Client: The target is a response regulator receiver protein from Methanofollis.

Target sequence: MGHNVLVVDDDRVTLEMMDLILHRIGYEPLIPQSIPEALEIARKRRPDLILLDVQMAPVDGWGFLDALLEGRAGADIPVMLFTARHLLPEEYARYGRRVVGVLEKPISPLELKEALDGYFSEGSG

Starting minibinder sequence: MSEEELEDIEMMYEVFEKALKRLEKRIRRNAGFGLNNPELRRYYRRYARRMYRKFYRVLERKLRRRQ

Structure prediction before any mutation:
């Protein structure tokens, strides 16, 4: 039972690591080559979860989330943040109800497995 | 440190090394004109240094949580 996890991050090393980690811990990673491709994958493949980095350029993670919500087809896909910085209070106020969790970088394979297994087991109950 | 935490750290190290190899291979393939130059080596050292810093941060976190 391998849930599809779309990884949205502009750091190629992070994408390579997440590809390997997610496979190893029992998930099926979807690794886009660009932000437009990430939106296309979200809409067409309907992943079970999006791991979204906030600190991206030129479009940051909030810009990606806004674009995803605008399109309707991906608006109900759960989004979990995977980021190195703390969220500002105004970010929490604007987006906090839209995200299902926040994971802090860096993360180990076991830490990621525990977070994802916890999320999916709660969601299935 | 528990056996599970040691295995986790080892897996993280293995994944880091493999990811770095994949990236190196991708760059060499894209730079197929013999970008055998110090700038490419410096680029890899910056990425490796950054990733080792992340690795040590995770290691320190696990050691601080020793219970």
């Amino acid at each position: 039972m391998g849930h599809n996890v779309l990884v949205v991050d502009d750091d190629r090393v992070t994408l390579e690591m997440m590809d390997l980690i997610l496979h190893r811990i029992g998930y099926e990673p979807l690794i886009p080559q660009s932000i437009p491709e990430a939106l296309e994958i979200a809409r067409k493949r309907r992943p079970d979860l999006i791991l979204l980095d906030v600190q991206m350029a030129p479009v940051d993670g909030w810009g990606f989330l806004d674009a995803l919500l605008e399109g309707r087809a991906g608006a109900d896909i759960p989004v979990m943040l995977f980021t190195a910085r703390h969220l500002l209070p105004e970010e929490y106020a604007r987006y906090g109800r839209r995200v299902v969790g926040v994971l802090e970088k860096p993360i180990s394979p076991l830490e990621l497995k525990e977070a994802l297994d916890g999320y999916f087991s709660e969601g299935s109950g | 440190m528990s056996e599970e935490e040691l295995e986790d750290i080892e897996m993280m190290y293995e994944v880091f090394e493999k990811a770095l190899k994949r990236l190196e291979k991708r760059i060499r393939r894209n730079a197929g004109f013999g970008l055998n130059n110090p700038e490419l080596r410096r680029y890899y050292r910056r990425y490796a240094r950054r990733m080792y810093r992340k690795f040590y941060r995770v290691l320190e976190r696990k050691l601080r949580r020793r219970q």

Where does the binder sit?

Consultant: Its two helices cover a hydrophobic patch that includes target V13, M17, L20 and I21, along with the P106 to S108 loop and the adjoining P109 and L110. Charged target residues, including D11, E16, D19, R24 and E111, line the edge. All structures here are modeled, so every effect on binding is a prediction, not a measurement.

Client: What does R66F do, near the end of binder helix 2?

Consultant: It comes out far ahead in the prediction and becomes the current lead. Neither side chain keeps a hold on the target. Elsewhere, binder Y47 gains a hydrogen bond to the target's R12 backbone, and binder K54 gains one to T14, but the contacts leave the size of the gain unexplained.

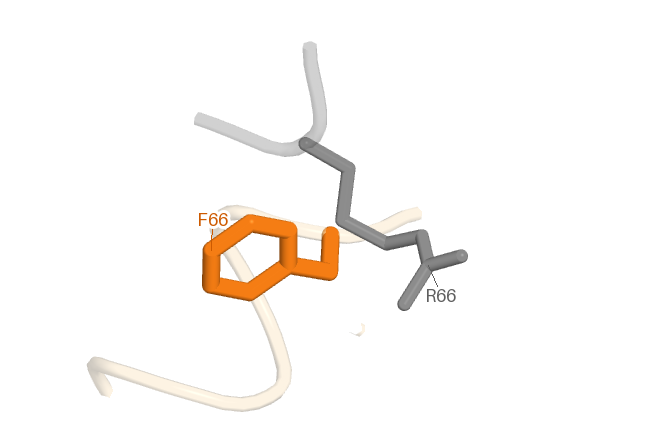
R66F, with no target residue near enough to draw; close-ups show old side chains in gray, new ones in orange and target residues in blue. Each close-up shows one of several predicted models, with close polar atoms joined by dashes; the text goes by what most predictions agree on, which may be fewer bonds.

Client: What about E4A in helix 1 with R57K in helix 2?

Consultant: The pair is predicted to be tolerated, with no real change, so the current lead stays. Binder A4 sheds the glutamate's likely repulsion from target E114 but also most of its packing on L110. Binder K57 rests against target P106, which the arginine only grazes. These effects may offset each other.

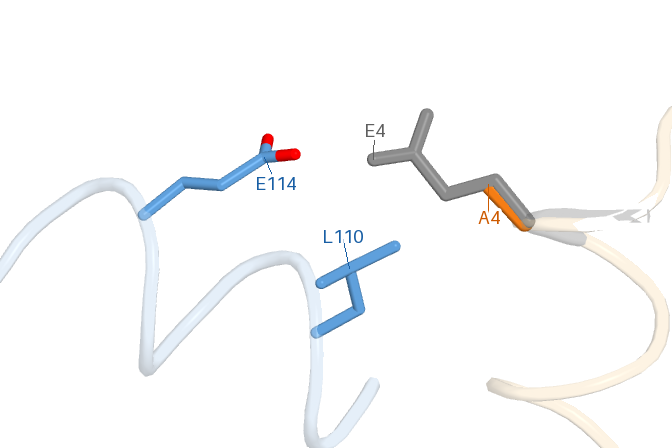
E4A beside target L110 and E114.

Client: And K54F, in helix 2?

Consultant: This substitution is predicted to be advantageous and is carried forward. The lysine forms a salt bridge with target D11, hydrogen-bonds to T14 and touches V13. The phenylalanine instead lies against target M17, I21 and P106. Covering that hydrophobic surface is probably worth more than the lost polar contacts.

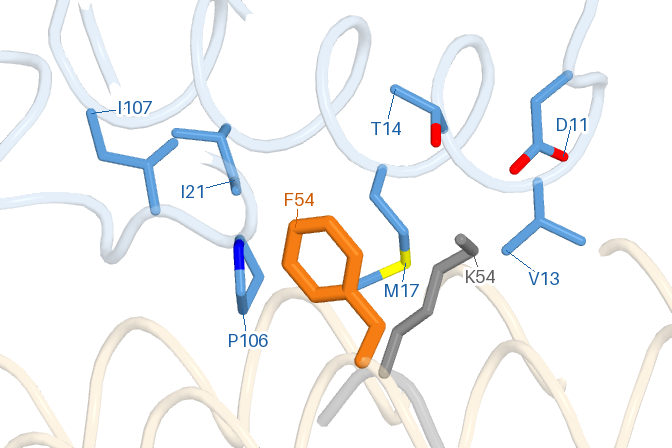
K54F among target D11, V13, T14, M17, I21 and P106.

Client: How do R57L and R61Y fare, further along that helix?

Consultant: They fall far behind in the prediction and are dropped. Binder position 57 still touches target P106, but Y61 trades the arginine's hydrogen bond to the P106 backbone for packing on E111. Binder R22 also loses its salt bridge to target E16, and binder Y47 its bond to the R12 backbone. Neither substitution can be blamed alone.

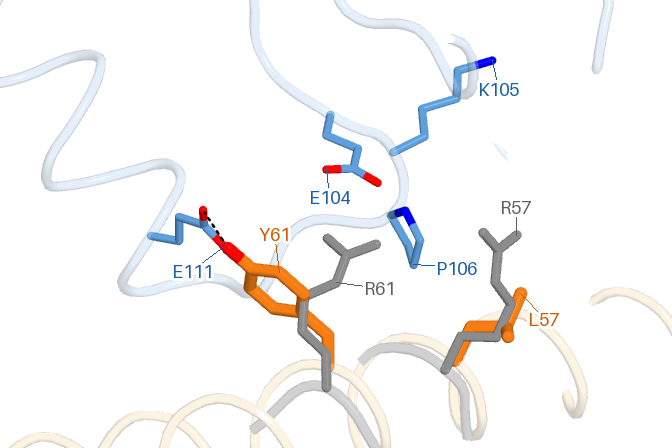
R57L and R61Y near target P106 and E111.

Client: What if D8E in helix 1 accompanies R61E?

Consultant: That is predicted to be severely damaging. In the current lead, binder D8 hydrogen-bonds to target S108 and the L110 backbone, while binder R61 bonds to the P106 backbone. The variant has no reliable placement, so its contacts are unknown, though an added negative charge near target E111 is a plausible liability.

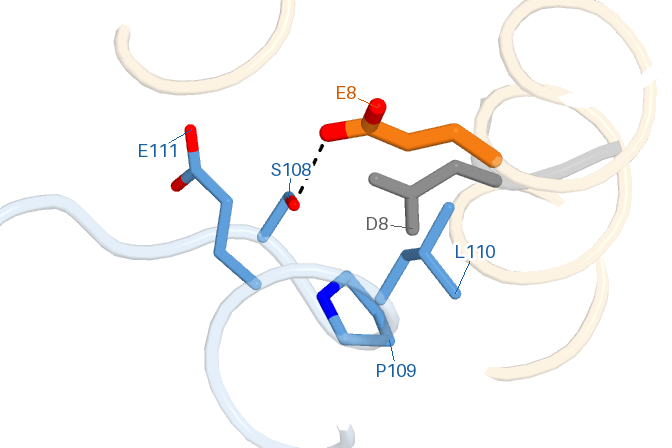
D8E with target S108, P109, L110 and E111.

Client: And E14Q with R22K, both in helix 1?

Consultant: This variant comes out far behind in the prediction. Binder E14 normally pairs with target R24, and binder R22 with target E16 and D19. Glutamine lacks the charge, and lysine may bridge two carboxylates less readily than arginine. With the variant's position uncertain, both explanations remain inferences.

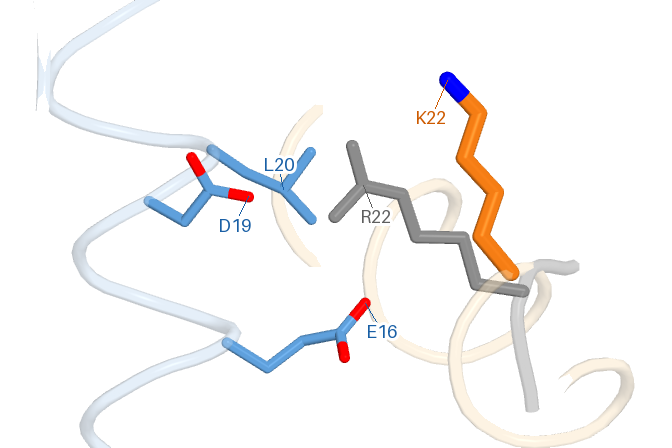
R22K laid onto the earlier design's pose, near target E16, D19 and L20.

Client: What happens with R61H and R65K in helix 2?

Consultant: Together they are predicted to be advantageous, and the variant becomes the current lead. Binder H61 gives up the bond to target P106's backbone, but packs against P106 and E111 and hydrogen-bonds to E111. Binder K65 retains the salt bridge to E111, and binder K62 adds another while touching S108. Binder V58 loses its contact with P106. Fuller engagement of E111 may explain the shared gain.

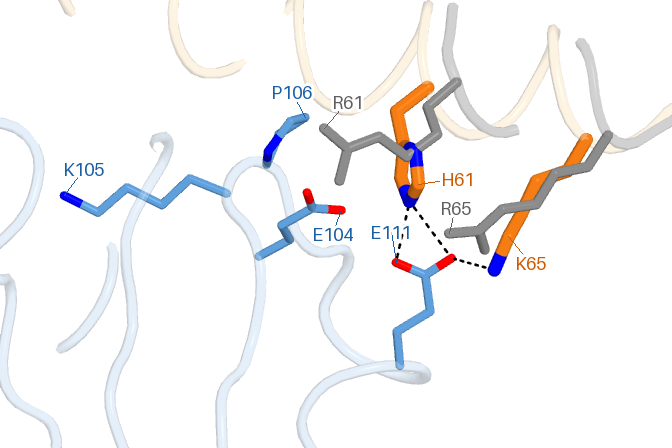
R61H and R65K near target P106 and E111.

Client: How about D8E with V58T in helix 2?

Consultant: The prediction puts it behind, so it is set aside. Binder E8 keeps the hydrogen bond to target S108, but loses the one to the L110 backbone and approaches the like-charged E111. Binder T58 keeps the valine's contact with S108 but not I107. The longer acid may fit poorly, although this pair does not isolate it.

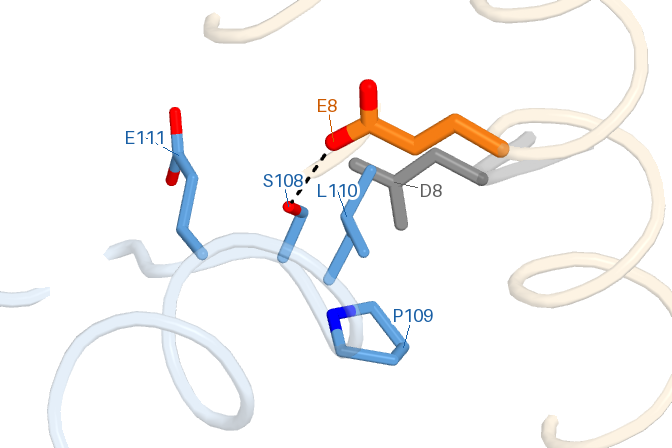
D8E beside target S108, L110 and E111.

Client: And D8N alone?

Consultant: It is predicted to be strongly damaging. Asparagine preserves the hydrogen bonds to target S108 and the L110 backbone, and the only loss is binder E14's packing on target R24, so the contacts hardly explain it. Aspartate's charge may matter, since the backbone amides at the start of a helix, as here on the target, favor an anion.

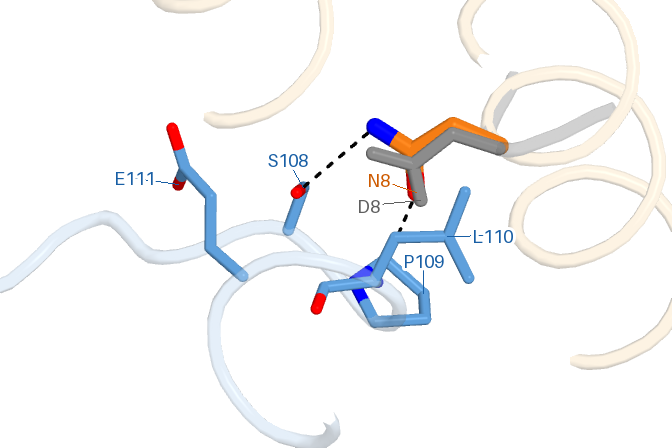
D8N beside target S108, P109 and L110.

Client: What do K62I and L63A do, late in helix 2?

Consultant: They come out ahead in the prediction and join the current lead. Binder I62 stays against target S108 while giving up the salt bridge to E111, and position 63 has no lasting contact either way. Binder M12, H61 and K65 gain packing on target I21, I107 and E111, respectively, while binder V58 leaves I107. The gain may reflect this resettling, with neither substitution singled out.

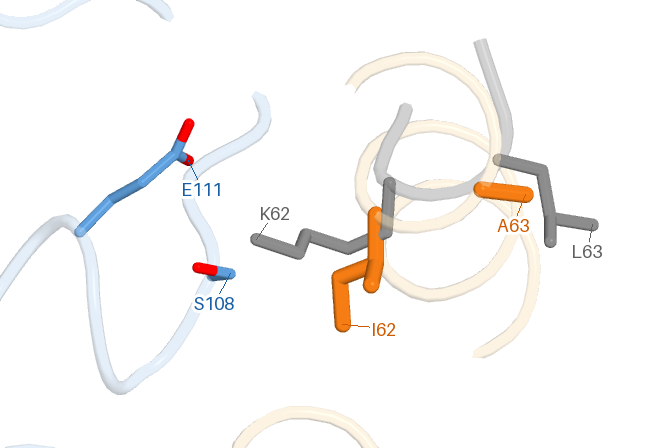
K62I and L63A with target S108 and E111.

Client: What about Y47F, earlier in that helix?

Consultant: It is predicted to be tolerated but brings no gain, and is not kept. The ring still lies on target R12 and V13, so the lost hydrogen bond from the hydroxyl to E16 appears dispensable.

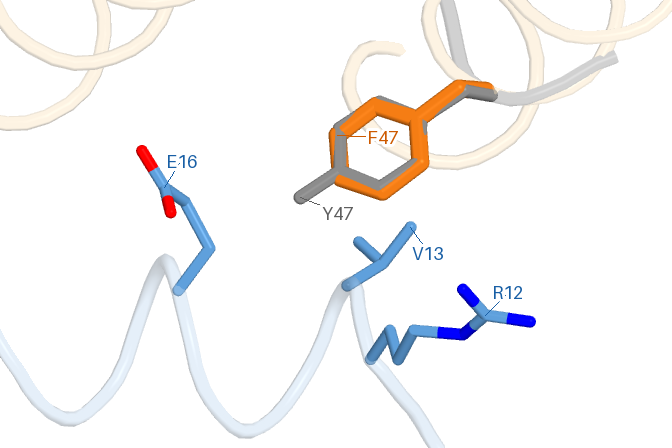
Y47F near target R12, V13 and E16.

Client: And V58T by itself?

Consultant: The prediction is about level, leaving the current lead in place. Valine rests on target S108, whereas threonine only brushes P106 through P109. This tolerance suggests that D8E is the costlier half of their earlier pairing, though the backgrounds differ.

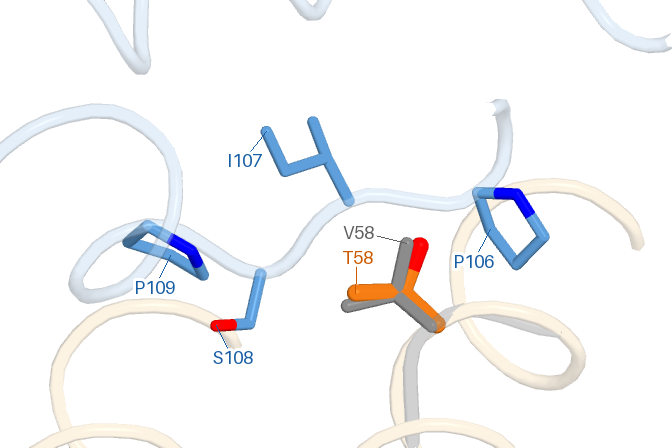
V58T alongside target P106, I107, S108 and P109.

Client: Does R46N in helix 2 change anything?

Consultant: It is predicted to be neutral and is not adopted. Neither residue engages the target consistently, which probably explains the indifference.

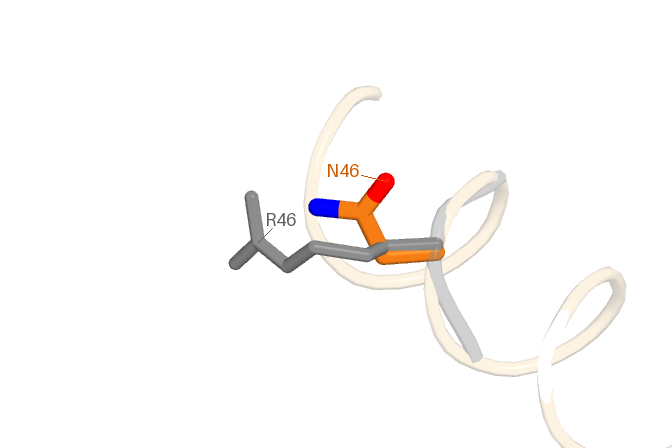
R46N, with no target residue close enough to show.

Client: What about Y47F combined with F54W?

Consultant: The variant comes out roughly even in the prediction, so the current lead stands. Binder F47 again loses the bond to target E16. Binder W54 keeps the phenylalanine's packing on target T14, M17 and I21, reaches V13 and hydrogen-bonds to T14. The larger ring seems to fit without adding a net benefit.

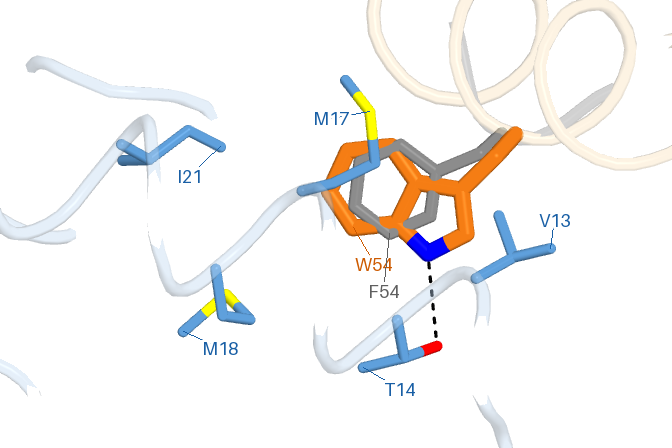
F54W among target V13, T14, M17 and I21.

Client: And A48R in helix 2?

Consultant: That substitution is predicted to be highly damaging. The alanine has no persistent target contact, and the variant cannot be placed with confidence, so contacts offer no explanation. A long, charged side chain might disturb the packing between the binder's own helices.

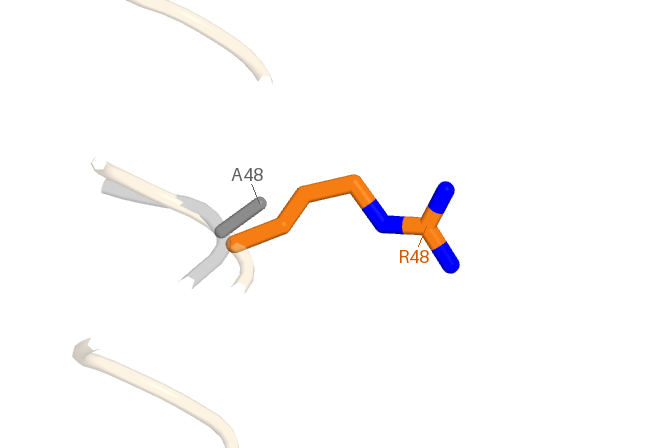
A48R laid onto the earlier design's pose, with no target residue near enough to draw.

Client: What does F16P do in helix 1?

Consultant: It lands far behind in the prediction. The phenylalanine only skims target M17, yet the variant has no dependable bound arrangement. Proline lacks a backbone amide hydrogen and probably disrupts the helix, and removing the ring may also weaken the binder's core.

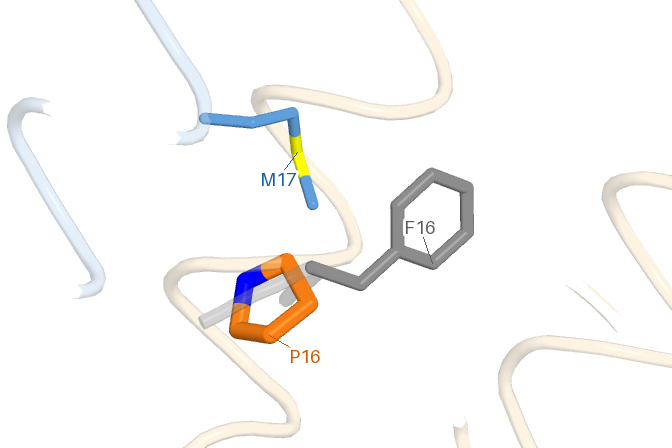
F16P near target M17.

Client: Which design is best overall?

Consultant: The one carrying K54F, R61H, K62I, L63A, R65K and R66F. It comes out far ahead of the start in the prediction, with a confidently modeled interface.

Final sequence: MSEEELEDIEMMYEVFEKALKRLEKRIRRNAGFGLNNPELRRYYRRYARRMYRFFYRVLEHIARKFQ

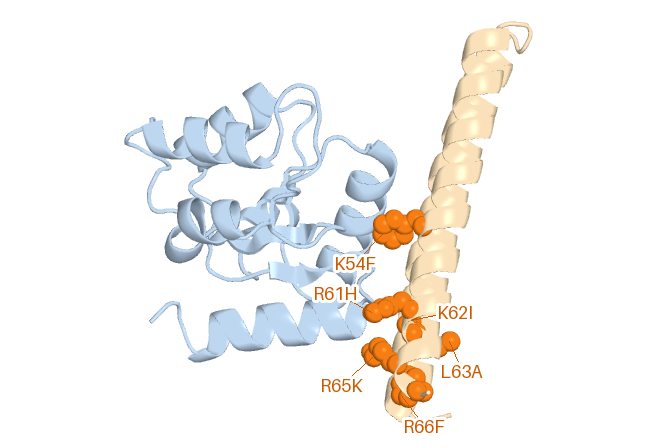
The whole final complex, with the target in pale blue, the binder in pale orange and side chains that differ from the start as orange spheres.

Client: So what does this target want from a binder?

Consultant: The predictions favor a hydrophobic center with matched polar groups around it. An aromatic ring at binder position 54 covers target M17 and I21, alongside nonpolar binder M11, M12, V15 and M51, while tyrosine or phenylalanine serves at 47. Binder position 8 favors aspartate, facing target S108 and the L110 backbone.

At the edge, binder E14 complements target R24, and binder R22 complements E16 and D19. Binder H61 and K65 engage target E111, and binder I62 meets S108, though the evidence for all these comes from paired substitutions. Binder F66 is strongly favored for reasons that remain unclear.

The predictions argue against asparagine and probably glutamate at binder position 8, and against the combinations E14Q with R22K and R57L with R61Y. They also disfavor arginine at 48 and proline at 16, where the binder's own fold is probably at stake.